Designing a minibinder against pyrroloquinoline quinone biosynthesis protein D

The site on Micromonospora pyrroloquinoline quinone biosynthesis protein D posed a problem of mixed chemistry. Aromatic rings sat among arginines and carboxylates, so a binder had to cover greasy surface while accommodating charges of both signs.

The target sequence was: MTPDTVPSLKLDTRWRSFRGKVFIARGDQAFELSEVAAFVYKRIDGNRSIRQIGEELAGEYDIPVDEAVSDIVELLTDLASAGVIDVKSA

The 91-residue starting binder was: HNRRSLGVKESGIFGIKIEKIKLEKKGPYEYDVVAKVRYRDDGKIKEAIMFFIFVDGEADLIKADKEVDANAAFAIMMKVEDKVKEILAQQ

Predicted complex (target, then binder):
């Protein structure tokens, strides 16, 4: 997984606002997302690369782009391991 | 830099089983739904009777007969939504 990777959502993954929080679910699992994780998740559209999402995150939260990209790689690694996203080689 | 808000609050696999479900049609795309569900939470098997509305293909939890953790409740709501869709597709 690299900054040029373009993530996409698996078809059976859903998200909603629920009790003032953002949740995602797939199969028999559900995950509450933090505000920042939800920001990233909502930008997974099969078109934006990790770098592009990282630039948006960095601008929104006033952090270095390299840190934003590293944080996104960690988050998406967890989501991919949980089976909620697909990743493609750039 | 300290990343307090970047993360996923994970929960375990809930083992959700819908033991009984009852639908009452309230309109062309609207149903009241009552489901008796069994699930695993915090290593324990739990049961709840949960009440939903199902409108335009989406289930929303209204209430339950006992407290259900938010992660479990969301996972159950998605399972109930899918089950209602399945039942209606067979009609």
């Amino acid at each position: 997984m690299t900054p040029d990777t373009v993530p996409s959502l698996k078809l059976d993954t859903r998200w909603r606002s629920f009790r003032g929080k953002v949740f995602i679910a797939r199969g028999d699992q559900a995950f509450e997302l933090s505000e920042v994780a939800a920001f990233v998740y909502k930008r997974i559209d099969g078109n934006r690369s990790i770098r592009q999402i990282g630039e948006e995150l960095a601008g929104e939260y006033d952090i270095p782009v390299d840190e934003a990209v590293s944080d996104i790689v960690e988050l998406l690694t967890d989501l991919a391991s949980a089976g909620v996203i697909d990743v493609k080689s750039a | 830099h300290n990343r307090r808000s970047l993360g996923v609050k994970e929960s375990g696999i809930f083992g959700i089983k819908i033991e009984k479900i009852k639908l009452e049609k309230k309109g062309p795309y609207e149903y009241d739904v009552v489901a008796k569900v069994r699930y695993r939470d915090d290593g324990k098997i739990k049961e709840a009777i949960m009440f939903f509305i199902f409108v335009d293909g989406e289930a929303d939890l209204i209430k339950a007969d006992k407290e259900v953790d938010a992660n479990a409740a969301f996972a159950i709501m998605m399972k109930v939504e899918d089950k209602v869709k399945e039942i209606l597709a067979q009609q």

All structures and binding effects here were computed, and would need checking by experiment.

Initially, the binder's first helix laid F74 across target F18, F23 and their neighbours, while binder E81 formed salt bridges with target R14 and R16. The binder's first strand ran alongside target residues 29 to 32, and the loop before it reached target D71. Each mutant was made from the baseline, meaning the best design so far, and all substitutions were in the binder.

For L6E+L61I+K79F, we'd expect weaker binding than the baseline's. Loop residue L6 had packed against target V36, A37 and D71, whereas glutamate only grazed target S34. Binder I61 still met target F18, and F79 touched target G27 and D28. Lost loop packing was a plausible cause, though it was not isolated.

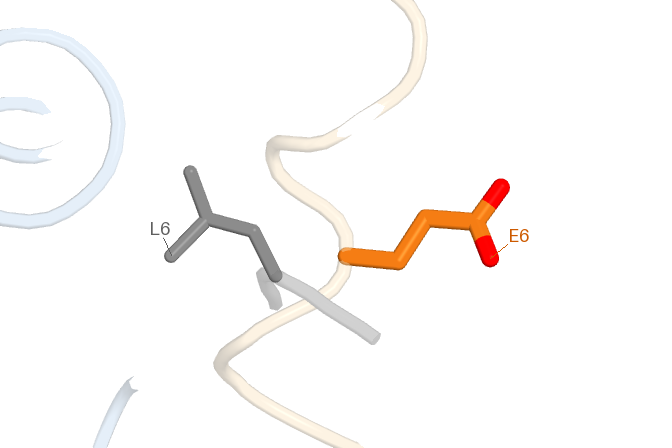
L6E is shown with the old binder laid onto the new pose, old side chain gray and new orange; target residues, blue in close-ups, are too distant to appear. In every panel, a dashed line is a polar contact in that particular model; the text counts only contacts that most of the models share.

With S11N+I16M+D82N, binding was likely to be far poorer. Binder S11 had hydrogen-bonded to the backbone of target A30, the I16 backbone to target D28, and D82 had paired with target R14. The mutant could not be placed reliably on the target, leaving the cause unclear.

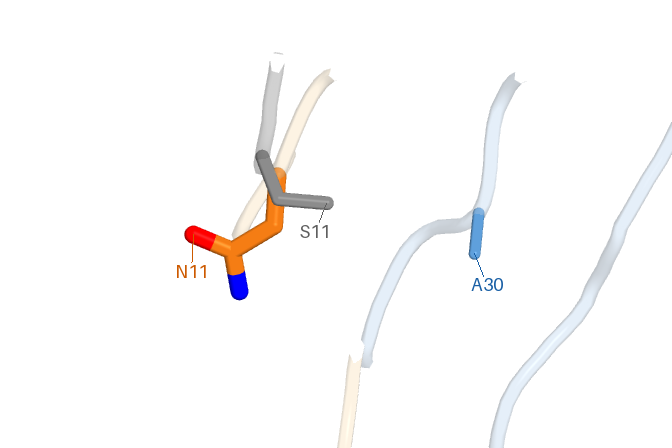
S11N is shown with target A30.

E10R+I13R+M77V seemed to leave predicted affinity lower. The new residues kept their respective target partners, F31, Q29 and F18. Binder R10 also reached target A82, and the binder's V68 backbone bonded to target R19, so the contacts did not explain the decline.

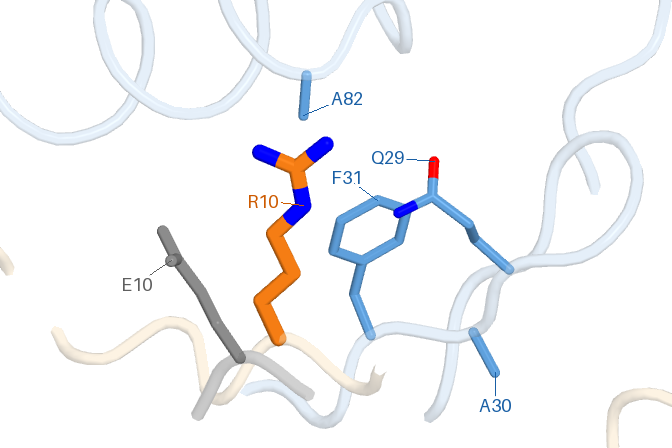
E10R is shown with target Q29, A30, F31 and A82.

Expected binding for R3Y+L61E+D82W was weaker than the baseline's. The loop tyrosine traded a salt bridge to target D71 for a hydrogen bond and broader packing, and E61 paired with target R19. However, W82 lost the bridge to target R14, and binder S11 lost its bond to target A30. The added contacts apparently could not compensate.

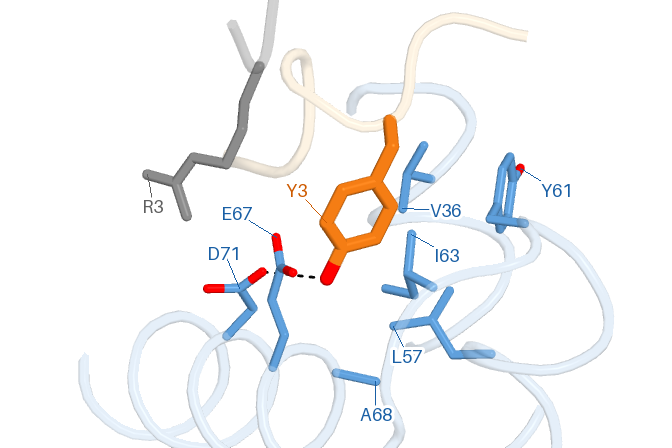
R3Y is shown with target V36, L57, Y61, I63 and D71, the old binder laid onto the new pose.

With N71V, binding was predicted to be far better, and this mutant became the baseline. The asparagine, in the first helix, had only skimmed target F23, A30, F31 and E32. Valine packed against target F23 and A30, probably suiting this nonpolar patch better than an amide that needs hydrogen-bond partners. Nearby, binder K9 reached target S34 and E10 gained a backbone bond with target E32, although the two acids came close and binder S11 lost its bond to target A30.

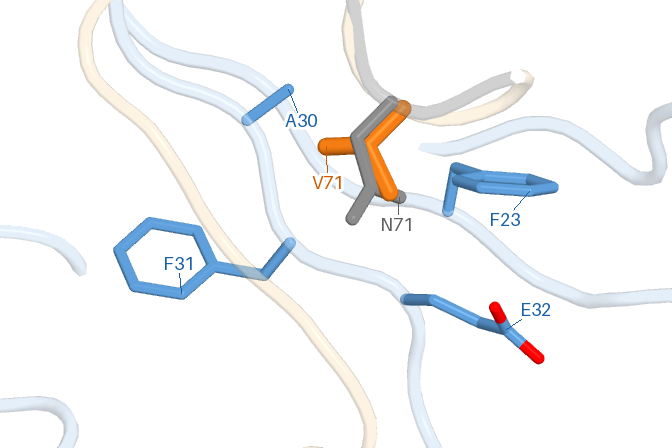
N71V is shown with target F23, A30, F31 and E32.

E58M appeared to leave computed affinity where it was. Both side chains at this strand position lay against target R16, suggesting that the negative charge added little.

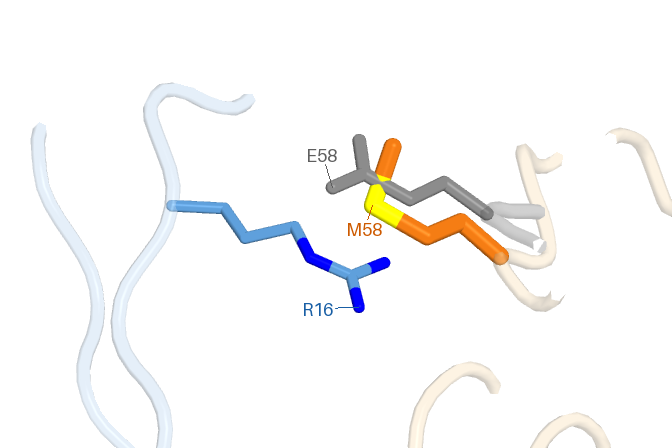
E58M is shown with target R16.

For D82T, we'd expect binding on par with the baseline's. A hydrogen bond replaced this helix residue's salt bridge to target R14 and apparently sufficed, even with the binder's L6 backbone losing its bond to target S34.

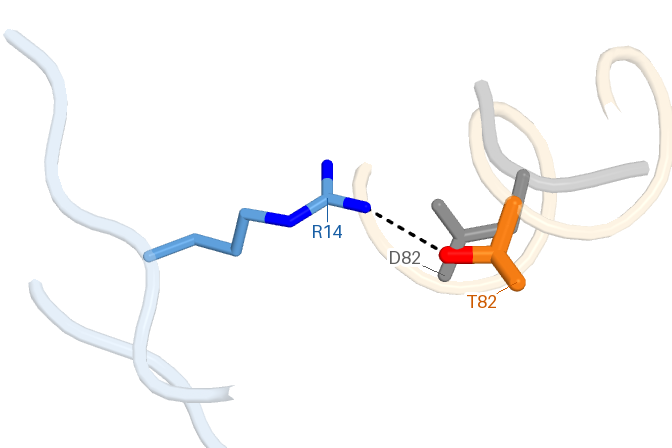
D82T is shown with target R14.

With I13R alone, binding was likely to be comparable. The strand residue still packed against target Q29, adding a hydrogen bond to it and contact with target D28, while binder L6 lost its bond to target S34. Such polar contacts may gain little over contacts with water.

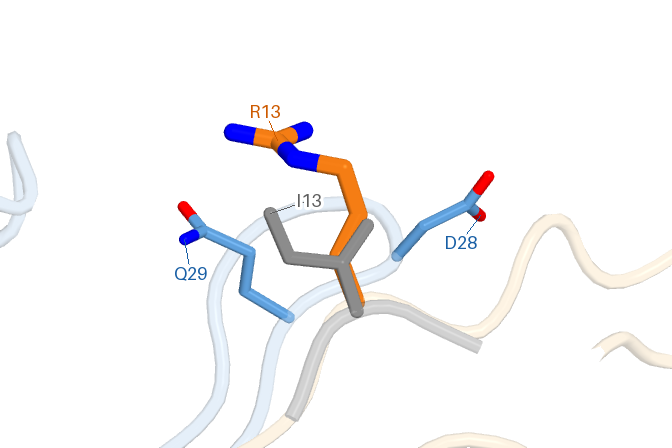
I13R is shown with target D28 and Q29.

V8I+G12D+M77D left predicted affinity far lower. Binder M77 had packed against target F18, whereas aspartate paired with target R16. Binder I8 and D12 both touched target F31, and D12 kept the backbone bond to target A30. The pose shifted, and despite new bonds elsewhere, binder L6 and G7 lost their bonds to target S34. Putting charges beside aromatic rings may have been costly, but no single substitution could be blamed.

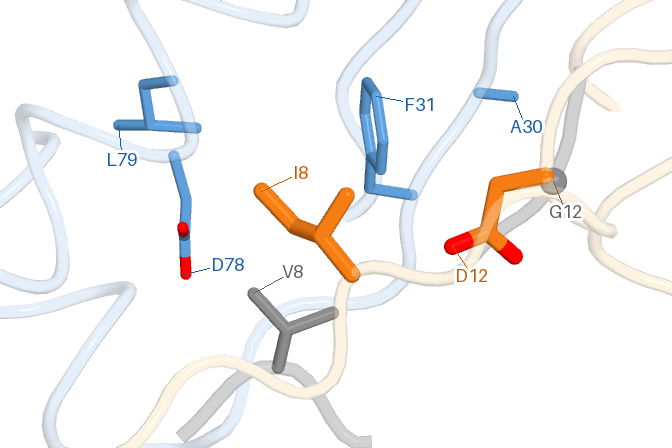
V8I and G12D are shown with target A30, F31, D78 and L79, the old binder laid onto the new pose.

Expected binding for E58V matched the baseline's. Valine scarcely reached target R16, where glutamate had packed, again suggesting that this contact mattered little.

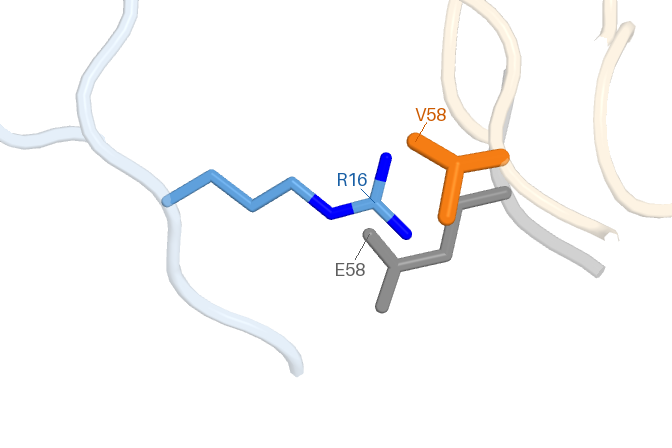
E58V is shown with target R16.

With L6K+V8I+E10A, binding was predicted to be better, and all three joined N71V in the baseline. Lysine exchanged leucine's packing and backbone bond for a salt bridge with target D71. Isoleucine kept target F31 and also reached target L79. Alanine preserved the backbone bond to target E32 while removing the neighbouring like charge. Any of these could have helped, and the gain came despite binder V71 losing touch with target F23.

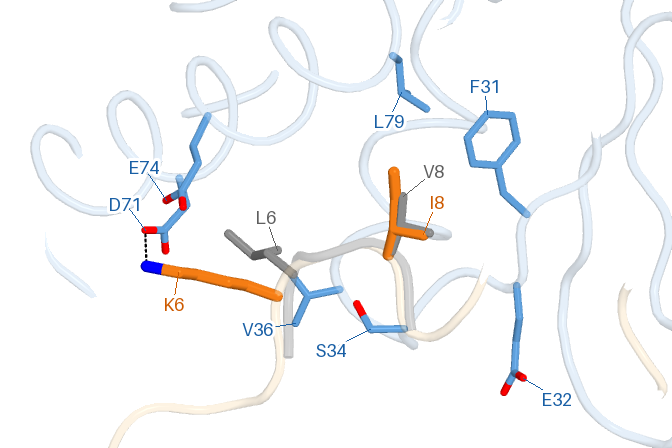
V8I and L6K are shown with target residues including F31, V36, D71 and L79.

R4N seemed to leave modelled affinity unchanged. Neither residue at this loop position made a lasting contact with the target.

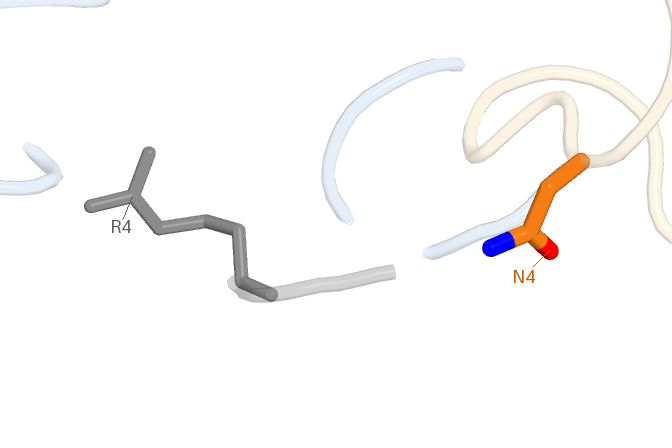
R4N is shown with the old binder laid onto the new pose and no target residue near enough to draw.

For S5P+I13N+D82S, we'd expect binding level with the baseline's. Proline met target V36, where serine had only brushed target S34, and N13 stayed against target Q29. Binder S82 replaced the salt bridge to target R14 with a hydrogen bond, as threonine had, while binder K79 lost contact with target D28.

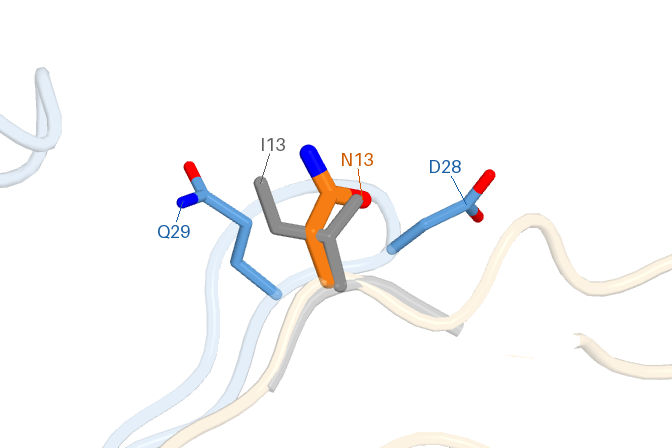
I13N is shown with target D28 and Q29.

With K9V+A70N+D82S, binding was likely to be similar. Valine lost contact with target L33 but kept the backbone bond to target E32, an interaction that needs no lysine side chain. Binder N70 and S82 hydrogen-bonded to target R19 and R14 respectively, and V71 regained target F23, without net benefit.

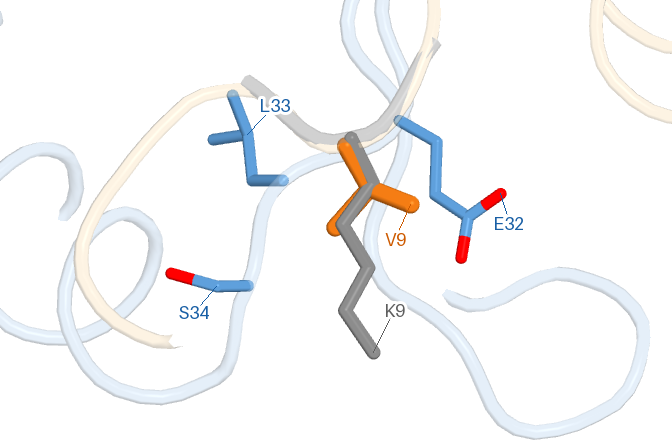
K9V is shown with target E32, L33 and S34.

G7L+S11Y+L61F appeared to leave predicted affinity where it was. Leucine kept glycine's backbone bonds to target S34 and added packing against target V36, D71 and L75. Tyrosine added a hydrogen bond to target Q29, and phenylalanine reached target R19 as well as F18. Binder I8 moved from target L79 to L75. Why the extra contact brought no gain was unclear.

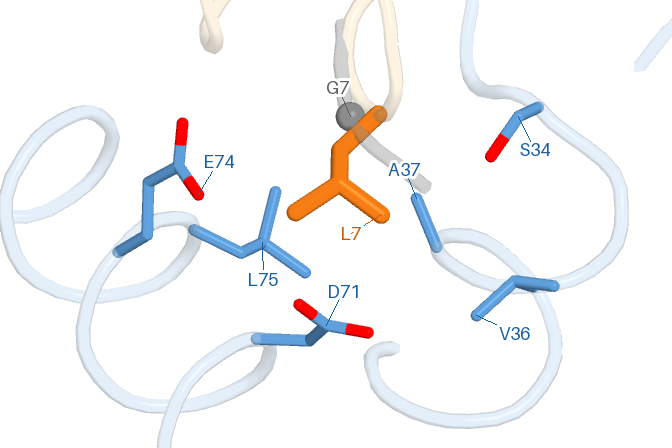
G7L is shown with target residues including S34, V36, D71 and L75.

For A70N alone, expected binding was on par with the baseline's. Asparagine kept alanine's contact with target F23 and bonded to target R19, while binder V71 again met target F23. The new bond perhaps only repaid the cost of taking the amide out of water.

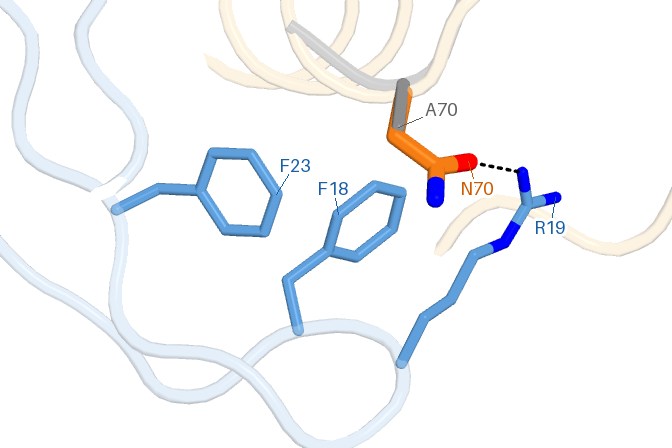
A70N is shown with target F18, R19 and F23.

With R4N+K9N+I13N, binding was likely to be comparable. Binder N4 stayed free of steady contacts, N13 kept target Q29, and N9 added a side-chain hydrogen bond to its backbone bond with target E32. Binder V71 regained target F23 while K79 lost target D28, possibly an even trade.

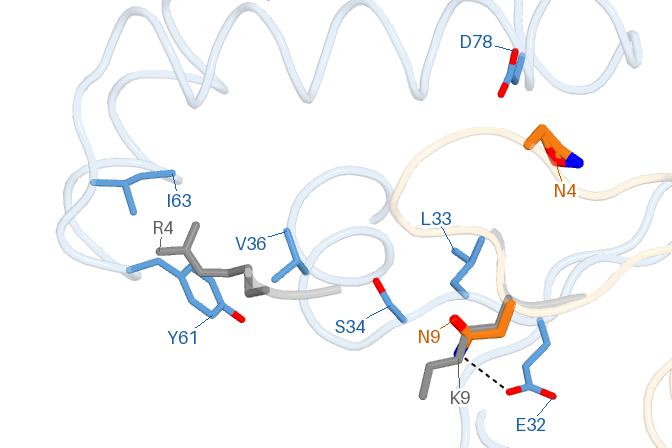
K9N and R4N are shown with target residues including E32, L33, S34 and V36.

The best design overall carried L6K+V8I+E10A+N71V. It was predicted to bind far better than the start, with a confidently modelled interface.

Its sequence was: HNRRSKGIKASGIFGIKIEKIKLEKKGPYEYDVVAKVRYRDDGKIKEAIMFFIFVDGEADLIKADKEVDAVAAFAIMMKVEDKVKEILAQQ

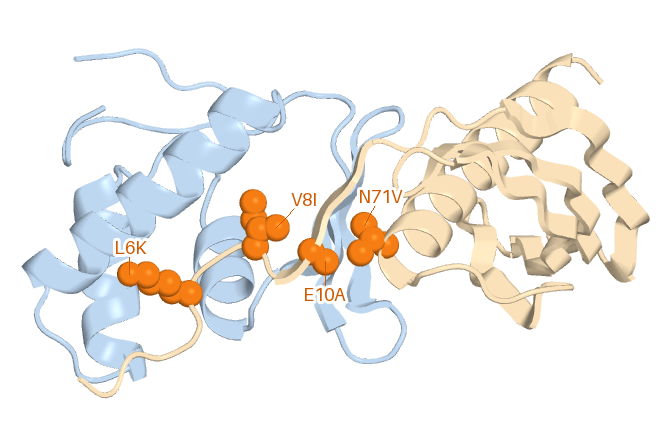
The final complex is shown with the target pale blue, the binder pale orange and the side chains of L6K+V8I+E10A+N71V as orange spheres.

The predictions favored a nonpolar helix face, with binder A70, A73, F74, M77 and M78 covering the region around target F18, F23 and A25. The clearest single lesson was a small hydrophobe, valine, at binder position 71 beside target A30. Complementary charges bordered this face, with binder E81 meeting target R14 and R16, and K79 meeting target D28, although neither these nor F74 were tested alone.

The favored design also paired the backbone of binder residues 7 to 14 with target S34, E32, A30 and D28. As a group, lysine at binder position 6, isoleucine at 8 and a small uncharged residue at 10 suited that edge. Binder positions 4, 9, 13, 58 and 70 tolerated changes, and 82 accepted small hydroxyl side chains that still bonded to target R14. On the less certain evidence of combined substitutions, the predictions argued against acids at binder positions 6, 12 and 77, and against a bulky aromatic at 82.